The target is an immunity protein 35 domain-containing protein from Lysobacter.

Target sequence (residues carry no prefix): MAAIDFEAARHLAQTRIASHAHLGQDEFVLVPEHTRETARGWVFFYNSREFVETGNASAMLAGNGPILVERDGTVIDLPTHCDWEEAIRTP

Starting antibody Fv (heavy chain H: and light chain L:, each numbered sequentially): VH: EVQLVQSGAEVKKPGSSVKVSCKASGYTFTKRWMHWVRQAPGQGLEWIGEINPKKGETNYNQKFKDRATLTVDKSTSTAYMELSSLRSEDTAVYYCARLEIRGALPAGFAIWGQGTLVTVSS VL: DIQMTQSPSSVSASVGDRVTITCKASQGISKYLAWYQQKPGKSPKLLIYAANHRASGVPSRFSDSGSGTDFTLTISSLQPEDFATYFCQQLYSLPVTFGGGTKVEIK

Predicted complex (target, then binder):
Amino acid sequence: MAAIDFEAARHLAQTRIASHAHLGQDEFVLVPEHTRETARGWVFFYNSREFVETGNASAMLAGNGPILVERDGTVIDLPTHCDWEEAIRTP
Amino acid sequence: EVQLVQSGAEVKKPGSSVKVSCKASGYTFTKRWMHWVRQAPGQGLEWIGEINPKKGETNYNQKFKDRATLTVDKSTSTAYMELSSLRSEDTAVYYCARLEIRGALPAGFAIWGQGTLVTVSS
Amino acid sequence: DIQMTQSPSSVSASVGDRVTITCKASQGISKYLAWYQQKPGKSPKLLIYAANHRASGVPSRFSDSGSGTDFTLTISSLQPEDFATYFCQQLYSLPVTFGGGTKVEIK
């Protein structure tokens, strides 16, 4: 299977974070300009739109670990309790 | 270029109220929530609450909920923090601050007012 | 509320020393922690946020490490301008809370 490109990875990450939102919650948004490309793939960061756009501290998400999209299209929720760099080193 | 300039020091008696102002410049006042934090002499910092300058919505630290009132005046780009029923333990420097956001992360308070000393004594 | 416990409360050090300050959260805060420097009579100055991101203009001798509950601020080679009080702050949940501070003094 051919490796996916960044745009495909971003779409997969967007779909994953949309699945984390519950009814009545603010929209969750990626911040693609902060995406980190690694040997494994891309690490995407997200939060609520309200927080990202306005700094409303009450809209900050808890438990929103980054999203790793591997080059074969596998999507992994990274943990929030350790550094994302460490999390991706131990496949 | 972004500045938060606060009103001057106040001396107050127990049981009275104080209203501290914070005038913002160098950015669009209505687009960012304003935060308030205090620091008693020789002590750590306490978050009081935040206000949306556009809509006036507020979130308060439960500790201050019954005594603190945050407001804004959009026409002057000024935020206000009022604390009522003052006690000696309310003696502190009161700060307005803006939370910085970098990407999807809270980046702490990068922009602070100069602080307003409120002294409560009989 | 999340309690932030900072240690030591003070440290005496000389210019050139390596200084380490620790901050412990009462529950997991991921890497949503900030460090501030404050000099007498001044507003706090943001140094580091969210897993070793230095604020604009902060020298590279300042770094942090940790995630979850245990965090460390390190000053690799103390300079005269670094004698100040340092605070950690969690930004994981409201109310945001601060450590009690660590005063770094001249030995």

All structures and binding effects described here are computed, not measured.

Is H:Trp33→Val, in CDR-H1, expected to increase the affinity of the starting design, whose placement on the target is too uncertain to say what the tryptophan touches? No, a decrease is expected. The variant cannot be placed reliably either, so no contact explains the cost of trading a large aromatic ring for a small branched side chain. The starting design remains the template, the best design so far and the one on which the next is built.

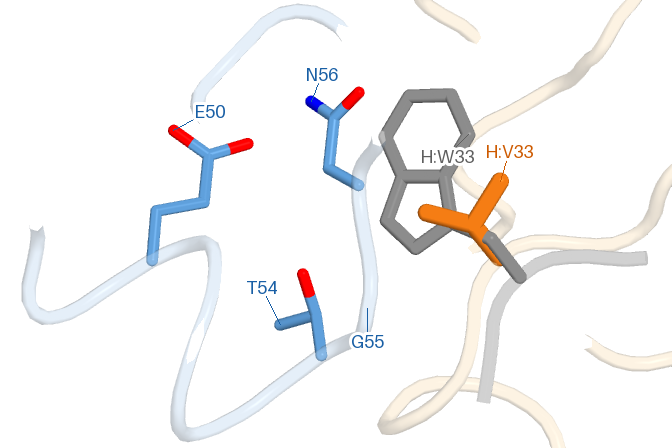
H:Trp33→Val, with the old side chain in gray, the new one in orange, and target Glu50, Thr54, Gly55 and Asn56 in blue. Throughout, dashed lines are the polar contacts of just the one model drawn; the text goes by what most predictions agree on, which may be fewer bonds.

Does L:Ser30→Ile, at a CDR-L1 position whose contacts are likewise unknown, affect binding? It seems to: predicted binding improves. The antibody now takes a defined position, with the isoleucine resting against target Thr80. A larger nonpolar side chain may offer the threonine a surface that serine cannot. This design becomes the template.

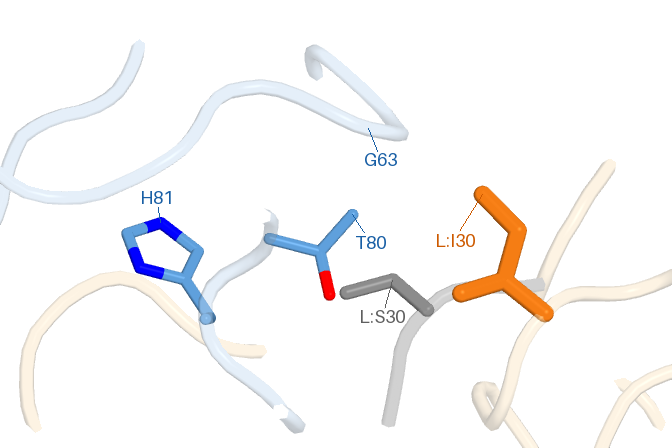
L:Ser30→Ile beside target Gly63, Thr80 and His81.

H:Gly103, in CDR-H3, only grazes target Val31 and His34. Does H:Gly103→Lys make a better or a worse binder? A far worse one, by prediction. The model no longer settles on a binding arrangement. A long, charged side chain may not fit here, or the loop may need a backbone shape that glycine adopts most easily. The template keeps glycine.

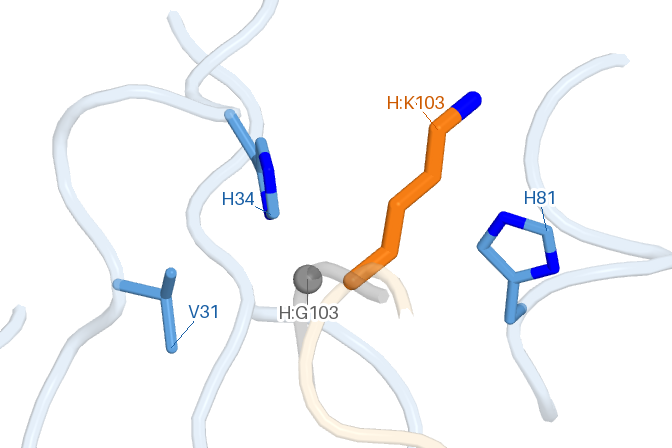
H:Gly103→Lys with target Val31, His34 and His81.

What happens to affinity with H:Glu50→Met, which replaces a CDR-H2 residue hydrogen-bonded to the backbone of target Ala57? Computed affinity falls sharply. No dependable model of the complex remains. Methionine has a similar reach to glutamate but is a poor hydrogen-bond partner, so the loss of a polar anchor is a plausible cause. The substitution is dropped.

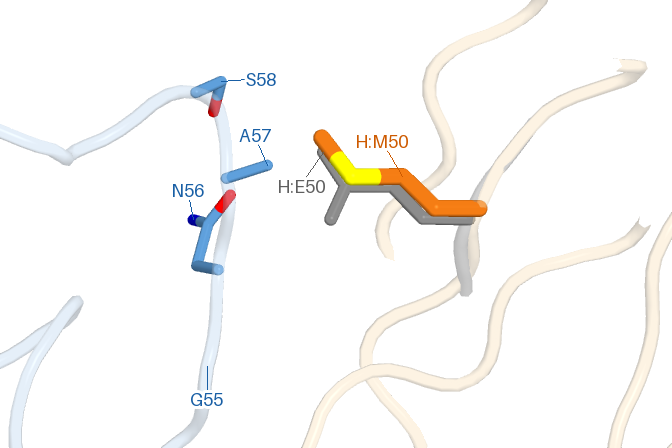
H:Glu50→Met, laid onto the template's pose, with target Gly55, Asn56, Ala57 and Ser58.

H:Arg102, in CDR-H3, makes only glancing contact with target His34. How would you characterise the effect of H:Arg102→His? Favourable: modelled binding improves. The new histidine lies against target His34, and its compact ring probably settles there more readily than the long, flexible arginine. It joins L:Ile30 in the template.

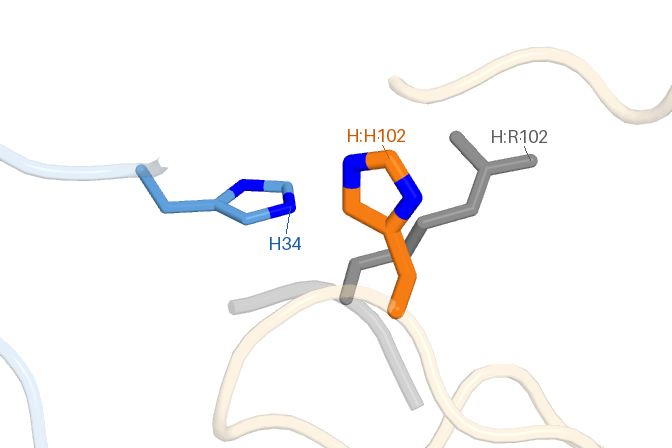
H:Arg102→His next to target His34.

H:Pro106, further along CDR-H3, nestles against target Phe51 and Met60. Is binding stronger or weaker with H:Pro106→Leu? It is predicted to be much weaker, and the variant has no well-defined position on the target. Leucine is also nonpolar, so hydrophobicity alone seems insufficient. The proline ring may both fit this patch and hold the loop in shape. Proline stays.

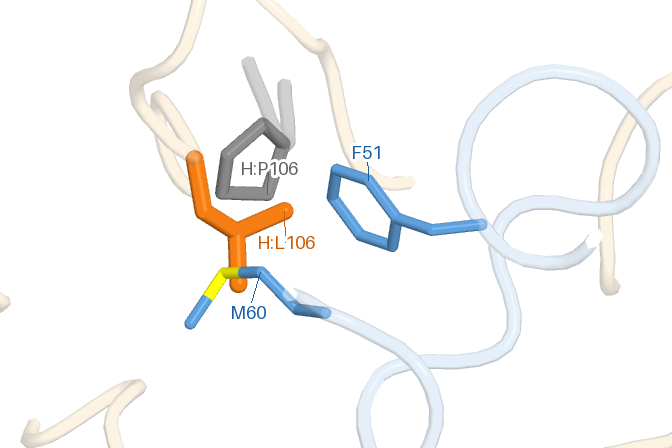
H:Pro106→Leu with target Phe51 and Met60.

In the current template, H:Trp33 hydrogen-bonds to target Glu50 and Thr54, pairs its backbone with that of Thr54, and lies along Thr54, Gly55 and Asn56. H:Gly103 skims Val31, His34 and Val52. H:Ala104 sits on Phe45 and Tyr46 with its backbone bonded to Asn47, and H:Pro106 meets Phe51 and Met60. Is H:Trp33→Asn/H:Gly103→Tyr/H:Ala104→Gly/H:Pro106→Phe expected to increase affinity?

No, a large decrease is expected, with no reliable complex to inspect. The blame cannot be assigned to one substitution, although bulky rings arrive at two CDR-H3 positions where enlargement has already fared badly. None is carried forward.

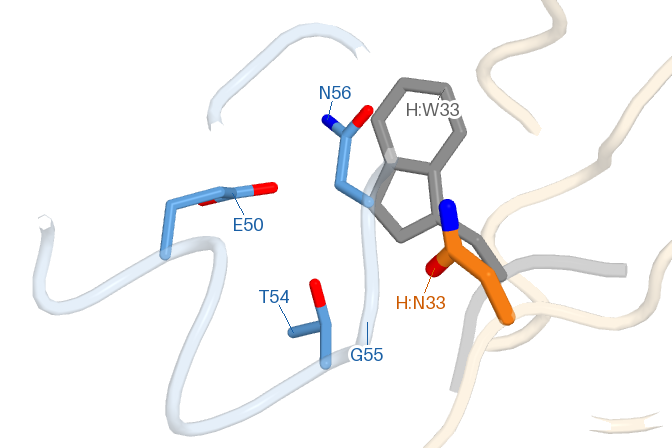
The H:Trp33→Asn substitution with target Glu50, Thr54, Gly55 and Asn56.

Does H:Gly103→Leu affect binding, given the glycine's light contact with target Val31, His34 and Val52? It seems to: predicted binding weakens greatly, and the antibody's placement becomes uncertain. Leucine is uncharged, so the earlier lysine result is unlikely to be a matter of charge alone. Crowding or loop distortion would account for both. The template is unchanged.

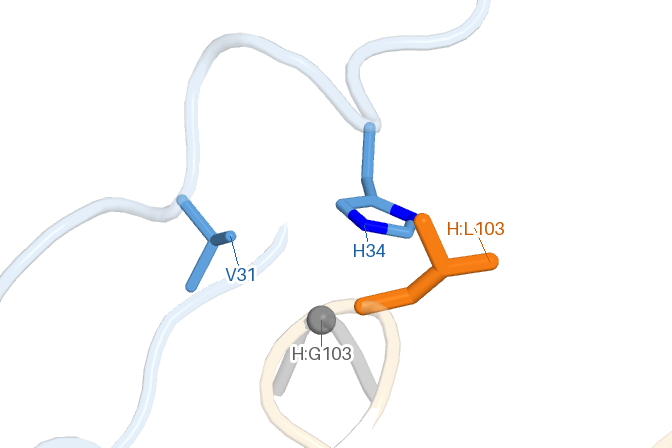
H:Gly103→Leu, laid onto the template's pose, near target Val31 and His34.

H:Glu50 now rests on target Ala57 and hydrogen-bonds to the backbones of Ala57 and Ser58, while H:Asn59, also in CDR-H2, bonds to Ser58. L:Ile30 only brushes Ala62 and Thr80, and L:Val96, in CDR-L3, has no lasting contact. Does H:Glu50→Gln/H:Asn59→Gly/L:Ile30→Leu/L:Val96→Phe make a better or a worse binder?

A far better one, by prediction. H:Gln50 hydrogen-bonds to target Asn56, Ser58 and the backbone of Ala57, and L:Phe96 reaches Ala57. H:Gly59 makes no persistent contact, and L:Leu30 grazes Gly63 and Cys82. Elsewhere, H:Leu105 comes to rest on His81, and L:Lys31 and L:Tyr32 on Cys82. The antibody may be seating itself more fully, but this comparison cannot say which substitution is responsible. All four enter the template.

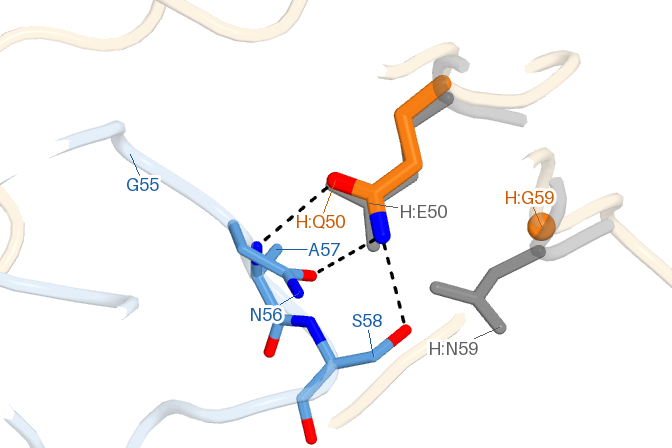
H:Glu50→Gln/H:Asn59→Gly with target Gly55, Asn56, Ala57 and Ser58.

What happens to affinity when L:Phe96→Ala removes the ring lying against target Ala57? Computed affinity decreases. Alanine keeps no stable contact with the target, and L:Tyr32 loses its hydrogen bond to the Gly63 backbone while gaining contact with Met60. The ring probably fills space that a methyl group leaves empty, which suggests that it contributes to the preceding gain. Phenylalanine is retained.

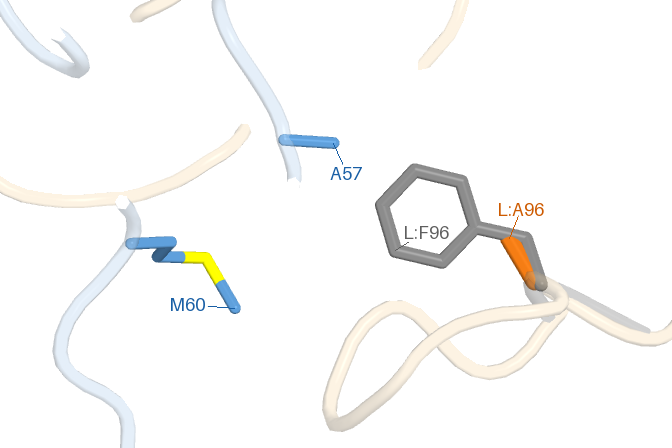
L:Phe96→Ala with target Ala57 and Met60.

H:Gln50 hydrogen-bonds to target Asn56, Ser58 and the Ala57 backbone. How would you characterise the reversal H:Gln50→Glu? Neutral: modelled binding is about the same. Glutamate gives up Asn56 but bonds to Ser58 and to the backbones of Ala57 and Ser58, and it leans on Ala57. Either polar side chain seems to suit this stretch, so glutamine alone is unlikely to explain the large gain it accompanied. The template keeps glutamine.

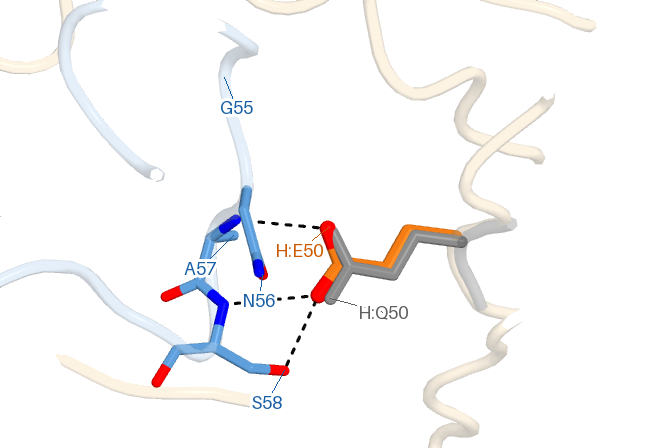
H:Gln50→Glu with target Gly55, Asn56, Ala57 and Ser58.

Is binding stronger or weaker with H:Gly103→Ala, which adds a methyl group where glycine skims target Val31, His34 and Val52? Weaker, according to the prediction. Alanine makes fuller contact with His34, so the contacts do not explain the loss. Even a methyl group may strain the loop or crowd its approach. Glycine stays.

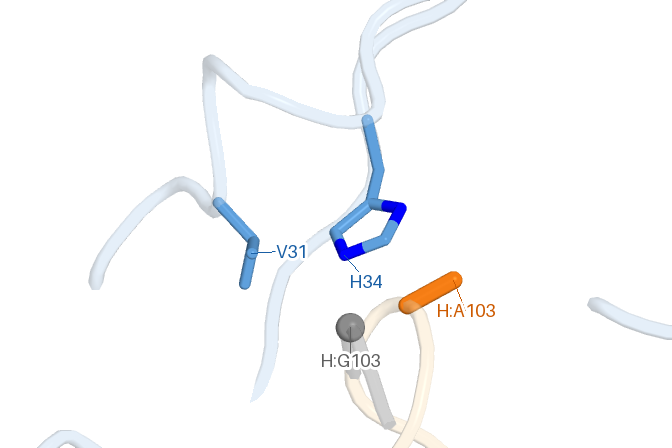
H:Gly103→Ala beside target Val31 and His34.

Is L:Tyr92→Gly, at a CDR-L3 position that rests on target Ala62, expected to increase affinity? No, a decrease is expected. Glycine only brushes Met60 and Ala62, and a new contact between H:Gln50 and Ala57 does not appear to compensate. The tyrosine ring probably supplies useful packing, and glycine may also loosen the loop. Tyrosine is kept.

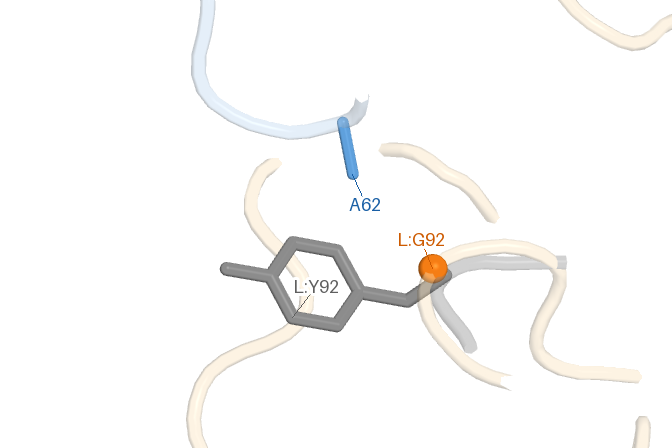
L:Tyr92→Gly next to target Ala62.

H:Lys31, in CDR-H1, lightly touches target Glu53 and Thr54, and H:Gln50 bonds to Asn56, Ala57 and Ser58. In CDR-L1, L:Leu30 grazes Gly63 and Cys82, while L:Tyr32 covers Ala62, Gly63 and Cys82 and hydrogen-bonds to the Gly63 backbone. Does H:Lys31→Gln/H:Gln50→Ser/L:Leu30→Asn/L:Tyr32→Phe affect binding?

It seems to: predicted binding weakens. H:Gln31 keeps the same faint contacts and L:Asn30 bonds to the Ala62 backbone, but H:Ser50 no longer holds the target, and L:Phe32 lies on Met60 and Ala62 without the bond to Gly63. Packing is also lost between H:Arg32 and Thr54, H:Trp33 and Gly55, and H:Leu105 and His81. Serine's short reach and the missing tyrosine hydroxyl are plausible causes, though neither is tested alone. The template stands.

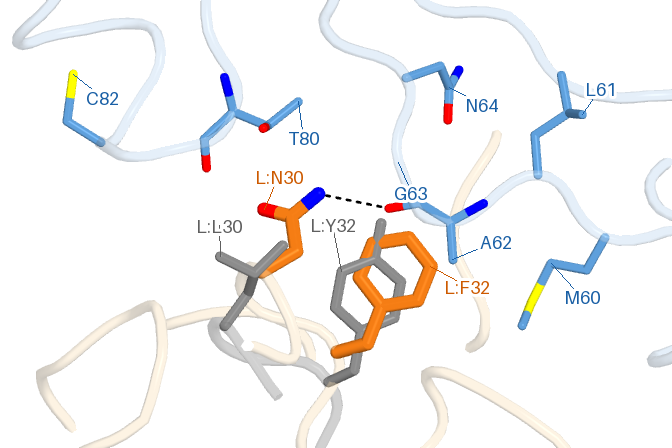
L:Tyr32→Phe/L:Leu30→Asn with target Met60 through Asn64, Thr80 and Cys82.

H:Lys31 brushes target Glu53 and Thr54, H:Arg32 leans on Thr54, and H:Trp33 spans Thr54 to Asn56 while bonding to target Glu50 and Thr54. L:Tyr32 engages Ala62, Gly63 and Cys82. Does H:Lys31→Asn/H:Arg32→Lys/H:Trp33→Thr/L:Tyr32→Leu make a better or a worse binder?

Neither; predicted binding stays comparable. H:Asn31 remains peripheral, H:Thr33 keeps the backbone pairing with Thr54 and the contact with Asn56, and L:Leu32 retains only Ala62. Meanwhile H:Lys32, still on Thr54, bonds to the Glu53 backbone, and H:Asn52 gains a hydrogen bond to target Glu50. These new bonds may offset the lost aromatic surface. The substitutions are not adopted.

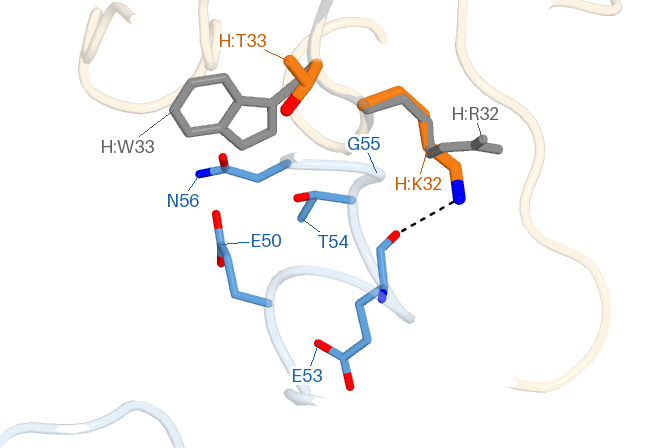
H:Trp33→Thr/H:Arg32→Lys with target Glu50 and Glu53 through Asn56.

What does H:Gly103→Leu do to affinity in the present template, where the glycine still skims target Val31, His34 and Val52? Computed affinity drops steeply. This time the complex can be modelled: leucine presses on His34 and Phe45 and its backbone bonds to His34, but H:His102 loses its own contact with His34. The added bulk seems to disturb the loop's fit, so gaining contacts at one residue need not help the whole. Glycine is retained.

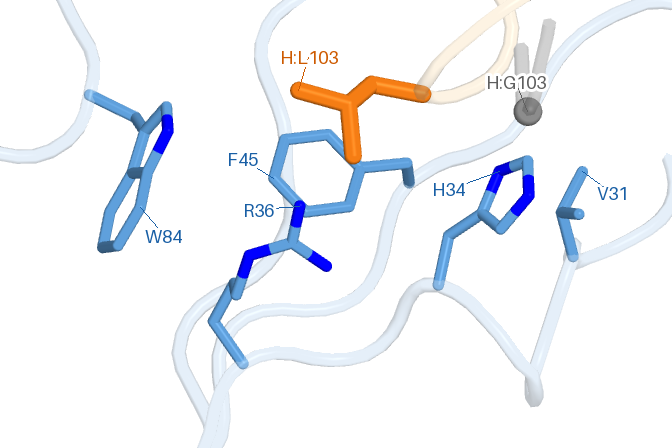
H:Gly103→Leu among target Val31, His34, Arg36, Phe45 and Trp84.

H:Ile101, in CDR-H3, lies against target Phe51 and Val52. How would you characterise H:Ile101→Leu? Neutral: modelled binding is essentially unaltered. Leucine meets the same residues, which suggests that this nonpolar patch accepts either branching pattern at this size. The template keeps isoleucine.

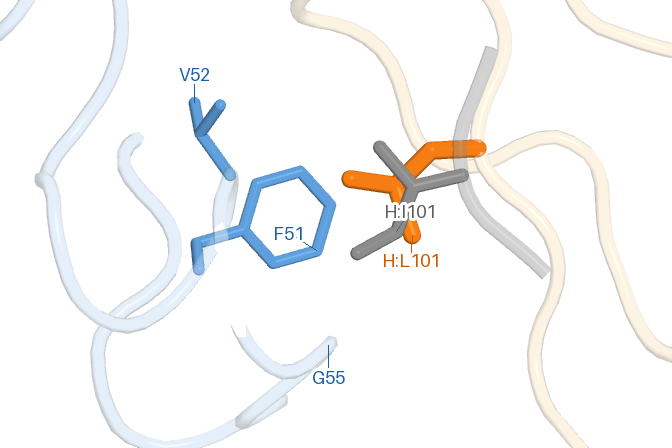
H:Ile101→Leu with target Phe51, Val52 and Gly55.

H:Ala104 sits on target Phe45 and Tyr46, with its backbone hydrogen-bonded to Asn47. Is binding stronger or weaker with H:Ala104→Leu? It is predicted to be much weaker. Leucine keeps Phe45 and the bond to Asn47 but loses Tyr46. H:His102 also leaves His34, and L:Tyr32 gains Met60 while losing Cys82 and its bond to Gly63. The larger side chain probably overfills a snug site and shifts both chains. Alanine stays.

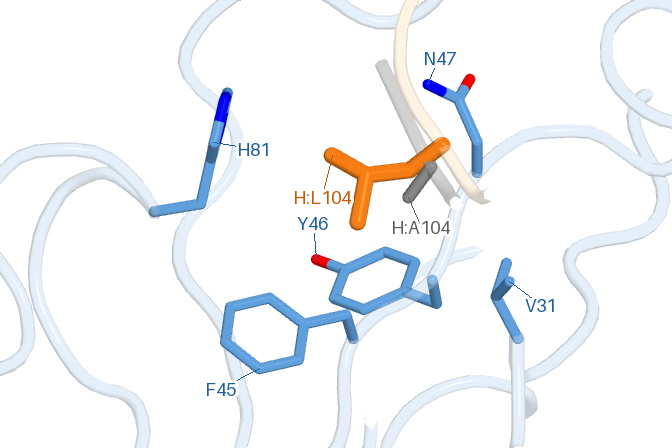
H:Ala104→Leu with target Val31, Phe45, Tyr46, Asn47 and His81.

The best design of the series carries H:Glu50→Gln/H:Asn59→Gly/H:Arg102→His/L:Ser30→Leu/L:Val96→Phe. It is predicted to bind far better than the starting antibody, and its interface is modelled with moderate confidence.

Its sequence: VH: EVQLVQSGAEVKKPGSSVKVSCKASGYTFTKRWMHWVRQAPGQGLEWIGQINPKKGETGYNQKFKDRATLTVDKSTSTAYMELSSLRSEDTAVYYCARLEIHGALPAGFAIWGQGTLVTVSS VL: DIQMTQSPSSVSASVGDRVTITCKASQGILKYLAWYQQKPGKSPKLLIYAANHRASGVPSRFSDSGSGTDFTLTISSLQPEDFATYFCQQLYSLPFTFGGGTKVEIK

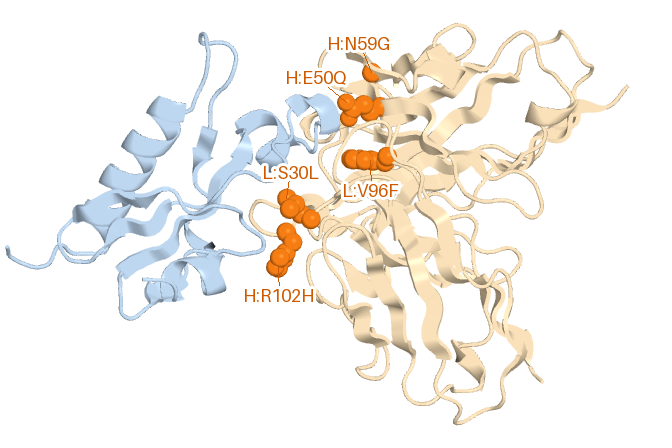
The whole final complex, with the target in pale blue, the antibody in pale orange, and the side chains that differ from the start as orange spheres.

Against this target, the predictions favour a closely fitted, largely nonpolar CDR-H3. That means isoleucine or leucine at H:101 for target Phe51 and Val52, histidine over arginine at H:102 for His34, glycine at H:103, alanine at H:104 for Phe45 and Tyr46, and proline at H:106 for Phe51 and Met60.

Along target Thr54 to Ser58, they favour hydrogen-bond partners with enough reach, with glutamine and glutamate serving about equally at H:50. H:Trp33 supplies both polar and packing contacts, although threonine is tolerated there in combination with other substitutions. In the light chain they favour aromatic rings over the target's small residues: L:Phe96 on Ala57 and L:Tyr92 on Ala62. L:Tyr32 covers Ala62, Gly63 and Cys82, but its contribution is never isolated.

The changes to avoid, by these predictions, are methionine at H:50, valine at H:33, stripping the ring from L:92 or L:96, and enlarging H:103, H:104 or H:106, where bulky side chains cost heavily even when they make new contacts.